Biochemist: The target is dihydroneopterin aldolase from Campylobacterota: MKIYIEDLSFEAIIGILDFEREKEQKVIINLTLDYHYTQENFVNYADVAALIKSRIQEQKFLLLEDALLDLSKILKKKFSPIQQLSLKITKPSILPDCRVSVADSFHFES

The starting binder is this nanobody: QLQLVESGGGLVQPGGSLRLSCEASGFTVSTSDMAWYRQAPGKQRELVAFIRRDGATYYADSVKGRFTISRDNAKNTVYLQMNSLRPEDTAIYYCAKIDTISSTTAKKYWGKGTPVTVSS

Here is the predicted structure of the unmutated complex.
Amino acid sequence: MKIYIEDLSFEAIIGILDFEREKEQKVIINLTLDYHYTQENFVNYADVAALIKSRIQEQKFLLLEDALLDLSKILKKKFSPIQQLSLKITKPSILPDCRVSVADSFHFES
Amino acid sequence: QLQLVESGGGLVQPGGSLRLSCEASGFTVSTSDMAWYRQAPGKQRELVAFIRRDGATYYADSVKGRFTISRDNAKNTVYLQMNSLRPEDTAIYYCAKIDTISSTTAKKYWGKGTPVTVSS
Repeated sequence: MKIYIEDLSFEAIIGILDFEREKEQKVIINLTLDYHYTQENFVNYADVAALIKSRIQEQKFLLLEDALLDLSKILKKKFSPIQQLSLKITKPSILPDCRVSVADSFHFES
Repeated sequence: QLQLVESGGGLVQPGGSLRLSCEASGFTVSTSDMAWYRQAPGKQRELVAFIRRDGATYYADSVKGRFTISRDNAKNTVYLQMNSLRPEDTAIYYCAKIDTISSTTAKKYWGKGTPVTVSS
């Protein structure tokens, strides 16, 4: 079973630059997850989206690559049926002429 | 030449303490963003603690309240004080200099690491 969460958008403190520590910026999350679906194994996509948003807003991550790894661990811990995650974090406003993203994929044994 | 040399790792029992040191050369610690990462066998290298050039500190949830990052600017050295150690803290610990190249790009300069084993 595959779930897509596209363009999850919110404001957060994220990034290492001085102005990024002082003022929230828009963050856009794109996620794909694969999980082993059974009648007993259910992944609620609304709970996945809520966890991503709350984790980013609470942790105020410095580097995007560290945020990606942290999110992969907490998502797998909370939603144990997940077999694979692909995550992309976008800072749409950080550069004037483009949108910038960092993405990674995580494979779990279970 | 930029160089980071970690020391202070070893074998310790659960509940014990260790202090890791990272002596820097080729740059000034007090004006740099510095961090400790760790890598357990079969796992990805993860952030443990971060000290920004302005002195602000950040910690992974798994070590918050137990580990303290600090620096001694006169010795050009960064420390990681690790208290209440658990078997889950077993890893190779790496000192890193974080060099921000752009608003979205950082380069990490790594030491060779110092191993920490927590077991009875």

Structural biologist: None of these binders has been made or tested; both structures and binding effects are computed.

Biochemist: The first trial is I98L, numbering sequentially along each chain. Ile98, in the binder's CDR3, rests against target Leu63. Is binding preserved, improved or reduced?

Structural biologist: Greatly reduced, by prediction, so Ile98 stays. No reliable pose emerges. Leucine is just as large and oily, so where the side chain branches may matter.

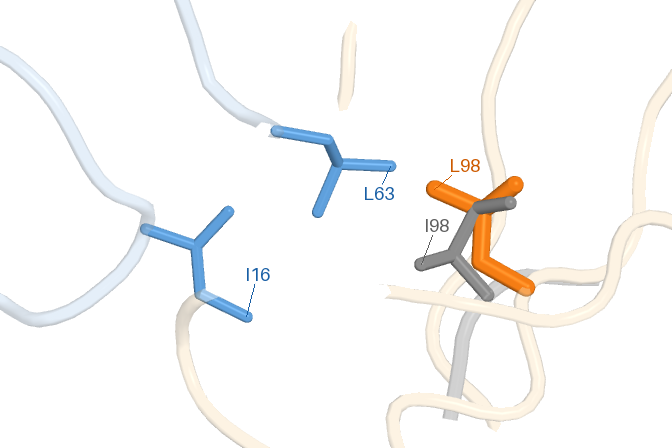
I98L near target Ile16 and Leu63, with the old side chain gray, the new one orange and target residues blue. In every panel, a dashed line is a polar contact in that particular model; the discussion ignores those that don't recur across predictions.

Biochemist: Ser103 in CDR3 touches target Ile94. If we swap in S103P, does the binder hold on any differently?

Structural biologist: Yes, it is predicted to lose much of its hold, and serine stays. The binder cannot be placed with confidence. Proline restricts the backbone, which this version of the loop may not tolerate.

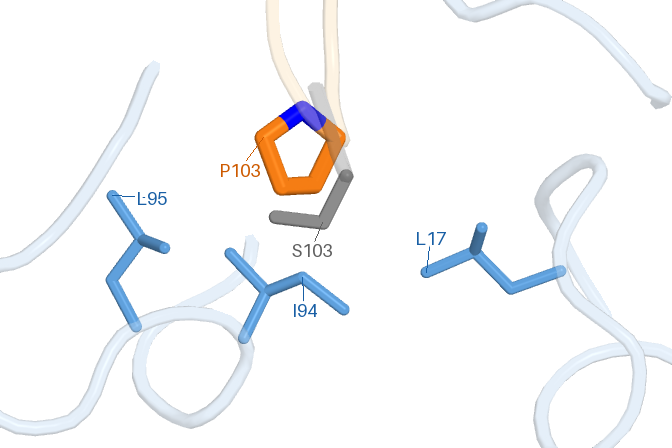
S103P beside target Leu17, Ile94 and Leu95.

Biochemist: Ala106 in CDR3 only grazes target Leu63. Is binding diminished in the A106Y variant?

Structural biologist: No, predicted binding is enhanced, and this becomes the parent sequence. Tyr106 lies against target Leu63 and Glu65 and hydrogen-bonds to the latter, though binder Thr100 loses its packing against target Ile16. The ring probably fills space that alanine leaves empty.

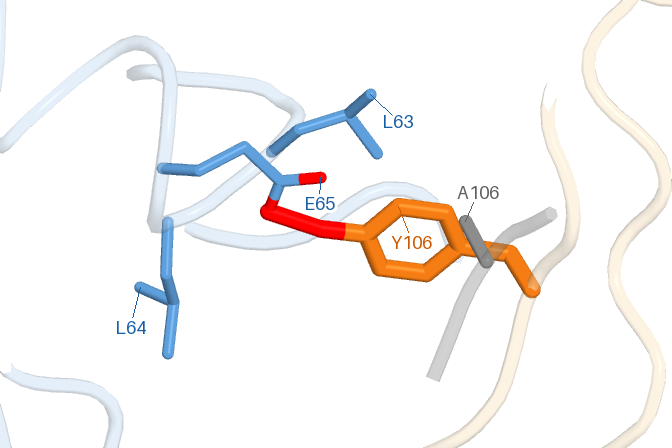
A106Y with target Leu63, Leu64 and Glu65.

Biochemist: Tyr58 in CDR2 contacts target Leu62 and Arg21, hydrogen-bonding to the arginine. Would Y58E+Y106F, which also changes that new tyrosine, bind any differently from the parent sequence?

Structural biologist: Yes, far more weakly in the prediction, so both tyrosines remain. There is no trustworthy pose. One mutation trades a ring for a charge and the other removes a hydroxyl; either could be responsible.

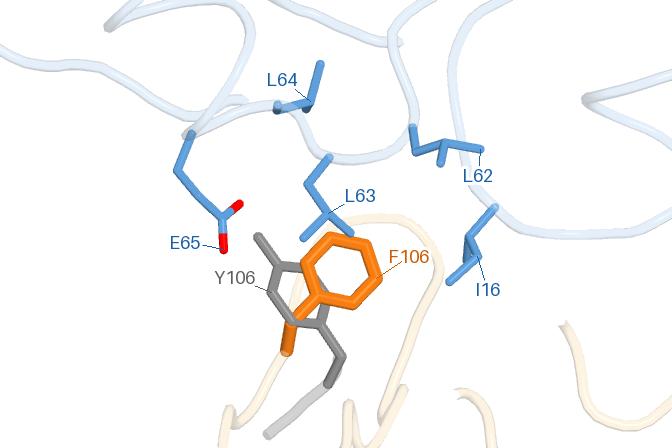
Y106F among target Ile16, Leu62, Leu63, Leu64 and Glu65.

Biochemist: Arg52 in CDR2 forms a salt bridge with target Asp18, hydrogen-bonds to the Ile16 backbone and leans on Arg21. Is R52F bad news for binding?

Structural biologist: No, good news: predicted binding rises, and R52F joins the parent sequence. Phe52 nestles against target Ile16, Arg21 and Leu62. Binder Tyr58 leaves Arg21 to hydrogen-bond with the target's Gln59 backbone. Binder Asp61 and Tyr106 gain packing against target Gln59 and Ile16 respectively, while binder Ile98 leaves Leu63. A nonpolar ring plausibly suits this patch better than a positive charge beside another arginine.

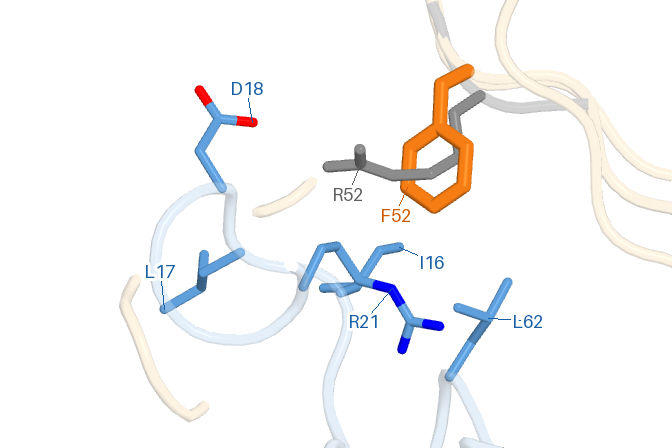
R52F with target Ile16, Leu17, Asp18, Arg21 and Leu62.

Biochemist: In CDR3, Tyr106 now touches target Ile16 and Leu63, and Lys108 pairs with target Glu65. Does Y106M+K108L preserve, improve or reduce binding?

Structural biologist: It sharply reduces predicted binding and is dropped. No dependable pose is found. Losing the ring, the salt bridge or both could explain it.

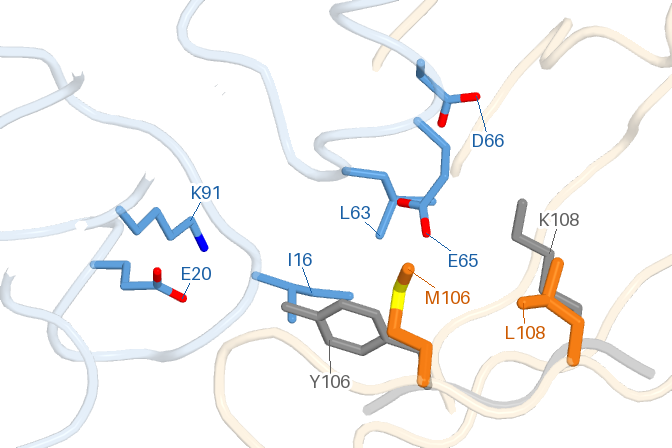
Y106M+K108L near target Ile16, Leu63, Glu65 and Asp66.

Biochemist: Binder Ile98 now just brushes target Ile16. With I98F, does the binder hold on any differently?

Structural biologist: Yes, its modelled hold is much weaker, so isoleucine stays. Phe98 reaches target Leu63, but framework Tyr37 loses its packing against target Asp66. The extra bulk may shift the binder, though with leucine also failing, isoleucine's particular shape seems important.

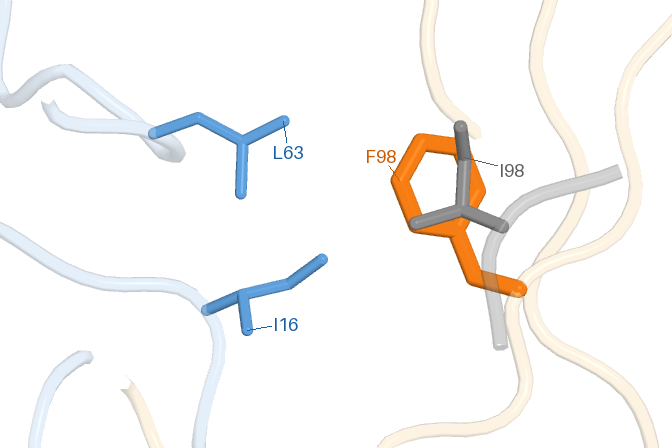
I98F beside target Ile16 and Leu63.

Biochemist: Binder Tyr58 lies against target Lys60 and Leu62 and hydrogen-bonds to the Gln59 backbone. Is binding diminished with Y58D?

Structural biologist: Yes, predicted binding is severely diminished, and Tyr58 is kept. The pose is uncertain, but aspartate is probably too short and polar to cover the leucine and reach that backbone.

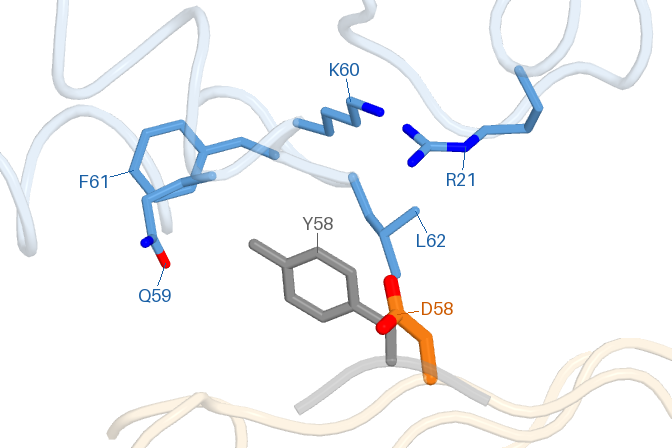
Y58D with target Arg21, Gln59, Lys60, Phe61 and Leu62.

Biochemist: Binder Phe52 contacts target Ile16, Arg21 and Leu62, while binder Tyr106 contacts Ile16 and Leu63. Would F52L+Y106P bind differently from the parent sequence?

Structural biologist: Yes, more weakly as modelled, so neither is adopted. Leu52 loses target Arg21 and Pro106 loses Ile16. Elsewhere, binder Asp33 and Thr100 pick up Ile16, and binder Phe50 picks up Leu63. Those gains apparently cannot replace two rings, although the mutations cannot be judged separately.

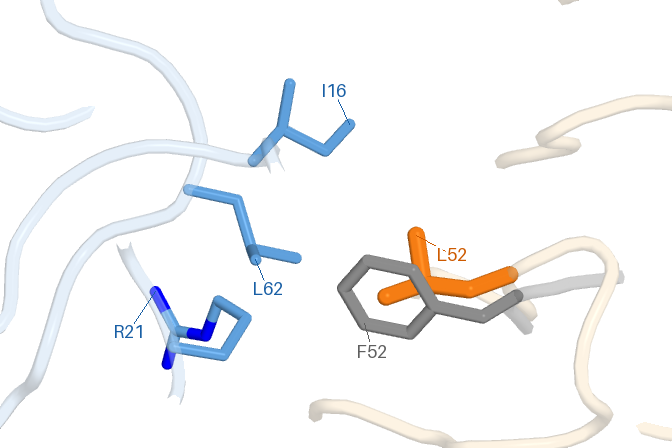
F52L near target Ile16, Arg21 and Leu62.

Biochemist: F52V+T104W changes that same phenylalanine along with CDR3's Thr104, which sits against target Ile94, Leu95 and Val100. Is that bad news?

Structural biologist: Yes, predicted binding suffers, and the parent sequence stands. Val52 keeps only target Leu62, Trp104 loses target Ile94, and binder Tyr58 loses its hydrogen bond. Valine may be too small, tryptophan too large, or both.

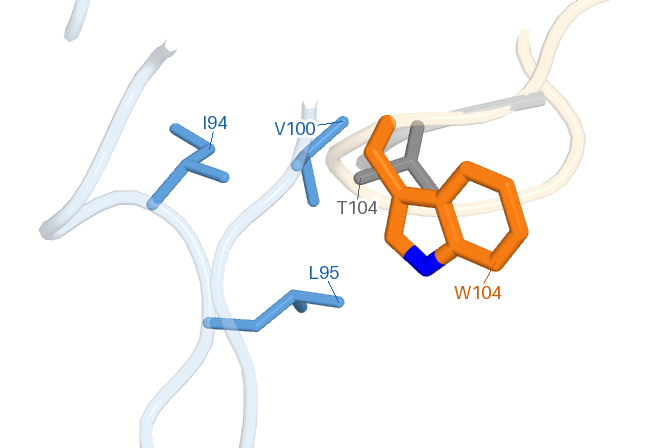
T104W with target Ile94, Leu95 and Val100.

Biochemist: F52Y adds a hydroxyl to the binder's ring beside target Ile16, Arg21 and Leu62. Is binding preserved, improved or reduced?

Structural biologist: Much reduced, the prediction says, so Phe52 stays. Tyr52 hydrogen-bonds to target Asp18 and the Ile16 and Asp18 backbones, but leaves Leu62. Binder Tyr58 also loses its bond to target Gln59. Arginine here likewise makes polar contacts and misses Leu62, which suggests that nonpolar packing is worth more at this position.

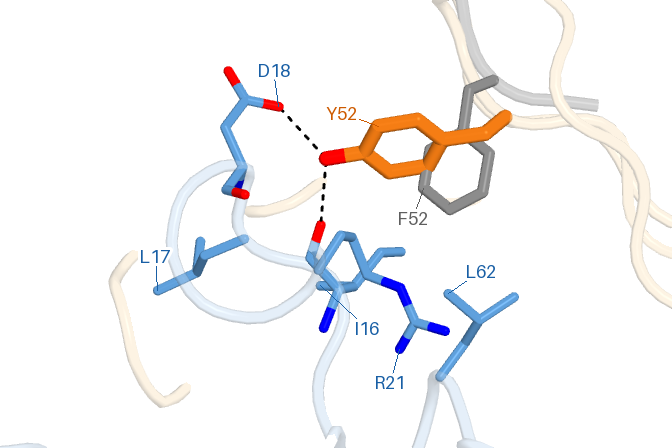
F52Y among target Ile16, Leu17, Asp18, Arg21 and Leu62.

Biochemist: If Y106N replaces the binder's ring against target Ile16 and Leu63, does the hold change?

Structural biologist: Yes, it is expected to loosen greatly, so tyrosine remains. Asn106 touches target Leu63 and hydrogen-bonds to Glu65 but misses Ile16, and framework Leu47 comes off target Asp66. A bond to Glu65 seems a poor substitute for the ring's broad surface.

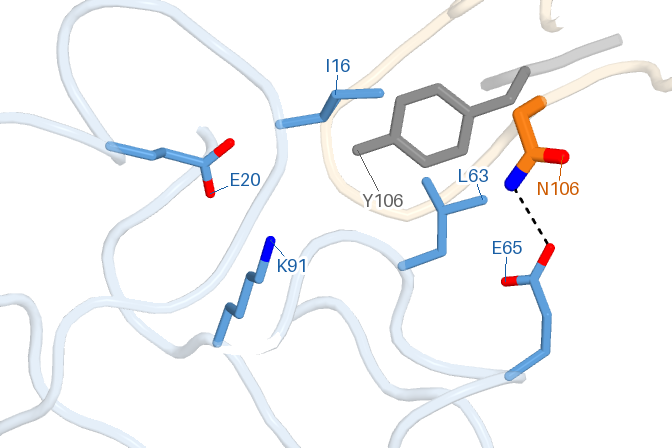
Y106N near target Ile16, Leu63 and Glu65.

Biochemist: F52Y+Y106R alters both of those binder rings that meet target Ile16. Is binding diminished?

Structural biologist: Yes, heavily in the prediction, and the pair is discarded. No convincing pose results. F52Y is damaging alone, so this trial says little about the arginine.

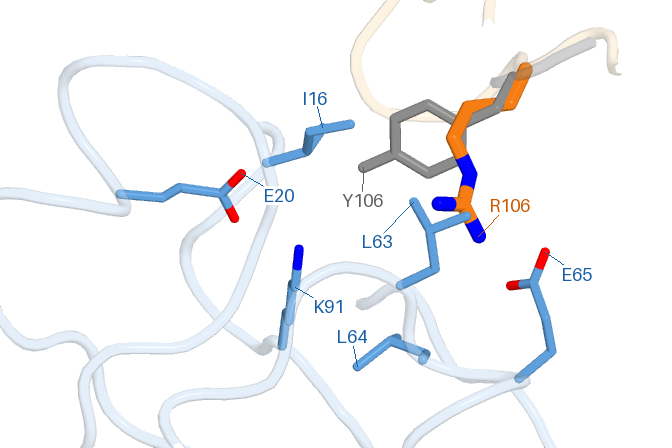
Y106R, with the variant overlaid on the parent sequence's pose, near target Ile16, Glu20, Leu63 and Glu65.

Biochemist: Binder Lys108 has its salt bridge to target Glu65. Would K108W bind any differently from the parent sequence?

Structural biologist: Yes, far more weakly by computation, so lysine stays. The binder's placement is unreliable. Tryptophan adds bulk and removes a positive charge that probably complements this acidic part of the target.

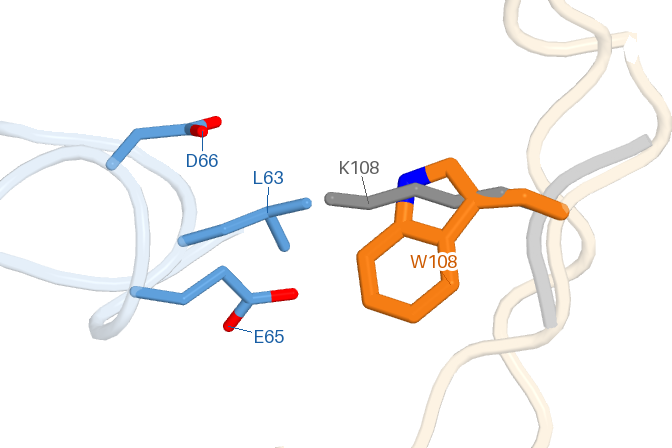
K108W, overlaid on the parent sequence's pose, beside target Leu63, Glu65 and Asp66.

Biochemist: Binder Ser103 now only skims target Leu17, Ile94 and Leu95. Is S103Y bad news for binding?

Structural biologist: No, it's neutral: predicted binding is about the same, and the parent sequence is unchanged. Tyr103 presses against all three, plus target Phe19. The contacts don't explain why that brings no gain.

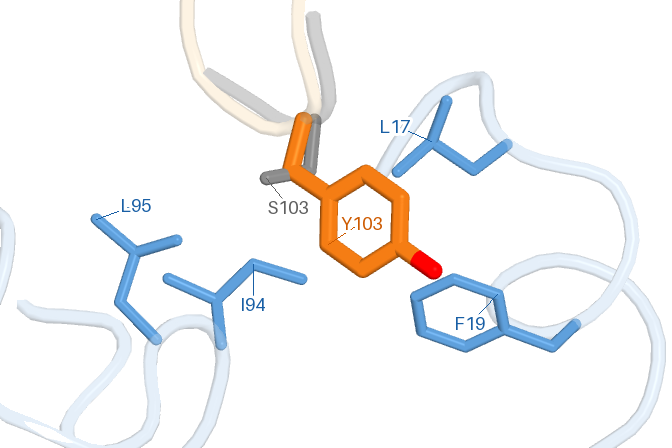
S103Y with target Leu17, Phe19, Ile94 and Leu95.

Biochemist: Phe50 in CDR2 rests on target Ile16 and Leu62. Following F50Y, is binding preserved, improved or reduced?

Structural biologist: Roughly preserved, as modelled, and Phe50 is retained. Tyr50 keeps target Leu62 but loses Ile16, suggesting that this ring's contact with Ile16 is dispensable.

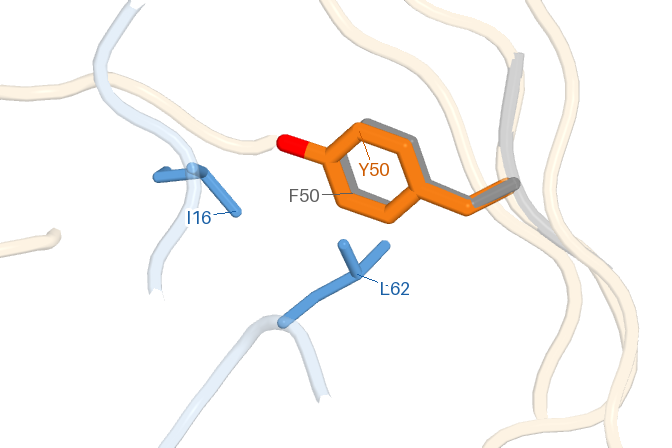
F50Y beside target Ile16 and Leu62.

Biochemist: In CDR3, Thr100 scarcely reaches target Ile16 and Leu17, and Ser103 sits just as lightly on target Leu17, Ile94 and Leu95. With T100I+S103P, does the binder hold on any differently?

Structural biologist: Yes, it is predicted to hold on better, and both mutations enter the parent sequence. Ile100 and Pro103 turn all those glancing contacts into real packing, plausibly because nonpolar side chains match these oily target loops. Neither can take the credit alone. Since S103P by itself fares badly in the starting sequence, its effect seems to depend on the surrounding residues.

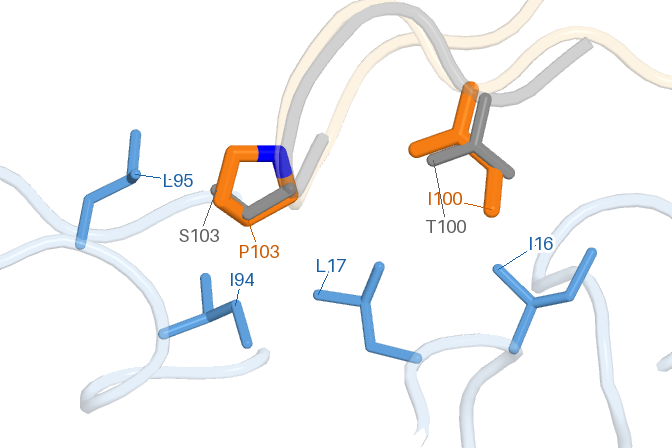
T100I+S103P with target Ile16, Leu17, Ile94 and Leu95.

Biochemist: Binder Tyr58 still contacts target Lys60, Leu62 and the Gln59 backbone. Is binding diminished in the Y58V variant?

Structural biologist: Yes, predicted binding falls steeply, so tyrosine stays. Val58 retains only target Leu62, although binder Asp61 gains a hydrogen bond to Gln59. Like aspartate, valine probably lacks the reach of a ring tipped with a hydroxyl.

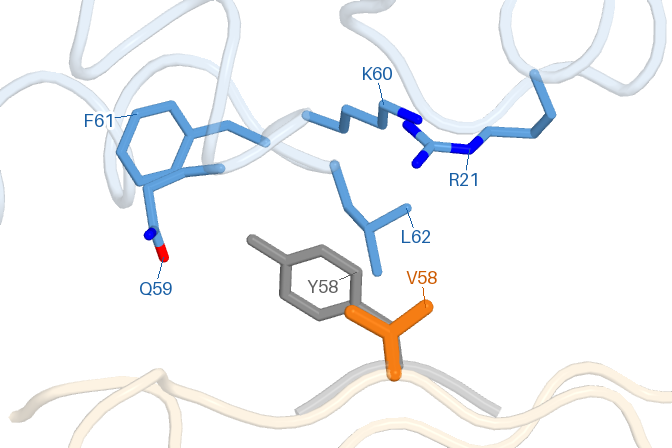
Y58V near target Gln59, Lys60, Phe61 and Leu62.

Biochemist: Which design comes out best overall?

Structural biologist: The one carrying R52F+T100I+S103P+Y106 in place of the original Ala106, that is, R52F+T100I+S103P+A106Y. It has a confidently modelled interface and is predicted to bind far better than the start: QLQLVESGGGLVQPGGSLRLSCEASGFTVSTSDMAWYRQAPGKQRELVAFIFRDGATYYADSVKGRFTISRDNAKNTVYLQMNSLRPEDTAIYYCAKIDIISPTTYKKYWGKGTPVTVSS

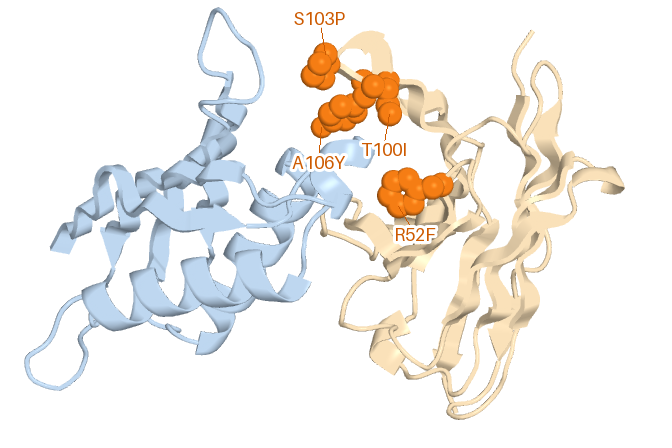
The final complex, with the target pale blue, the binder pale orange and side chains that differ from the start as orange spheres.

Biochemist: So what does this target want from a binder?

Structural biologist: The predictions favor well-fitted nonpolar cover for its loops. In CDR2, that means phenylalanine at 52 against target Ile16, Arg21 and Leu62, phenylalanine or tyrosine at 50, and tyrosine at 58 reaching the target's Gln59 backbone. In CDR3, they favor isoleucine at 98, tyrosine at 106 over target Leu63, and the Ile100 and Pro103 pair, which with Thr104 covers target Ile16, Leu17, Ile94, Leu95 and Val100.

Complementary charges meet the target's helices. Binder Lys108 pairs with target Glu65 and Asp66 and appears worth keeping. Framework Glu46 and Asp61 pair with target Lys73 and Arg55, and framework Tyr37 hydrogen-bonds to target Asp66, though no trial varies those three.

The predictions disfavor shortening binder residues 58 or 106, putting arginine or tyrosine at 52, using leucine or phenylalanine at 98, and replacing Lys108 with a large nonpolar residue. Added hydrogen bonds or contacts do not by themselves improve predicted binding, particularly when they cost existing packing.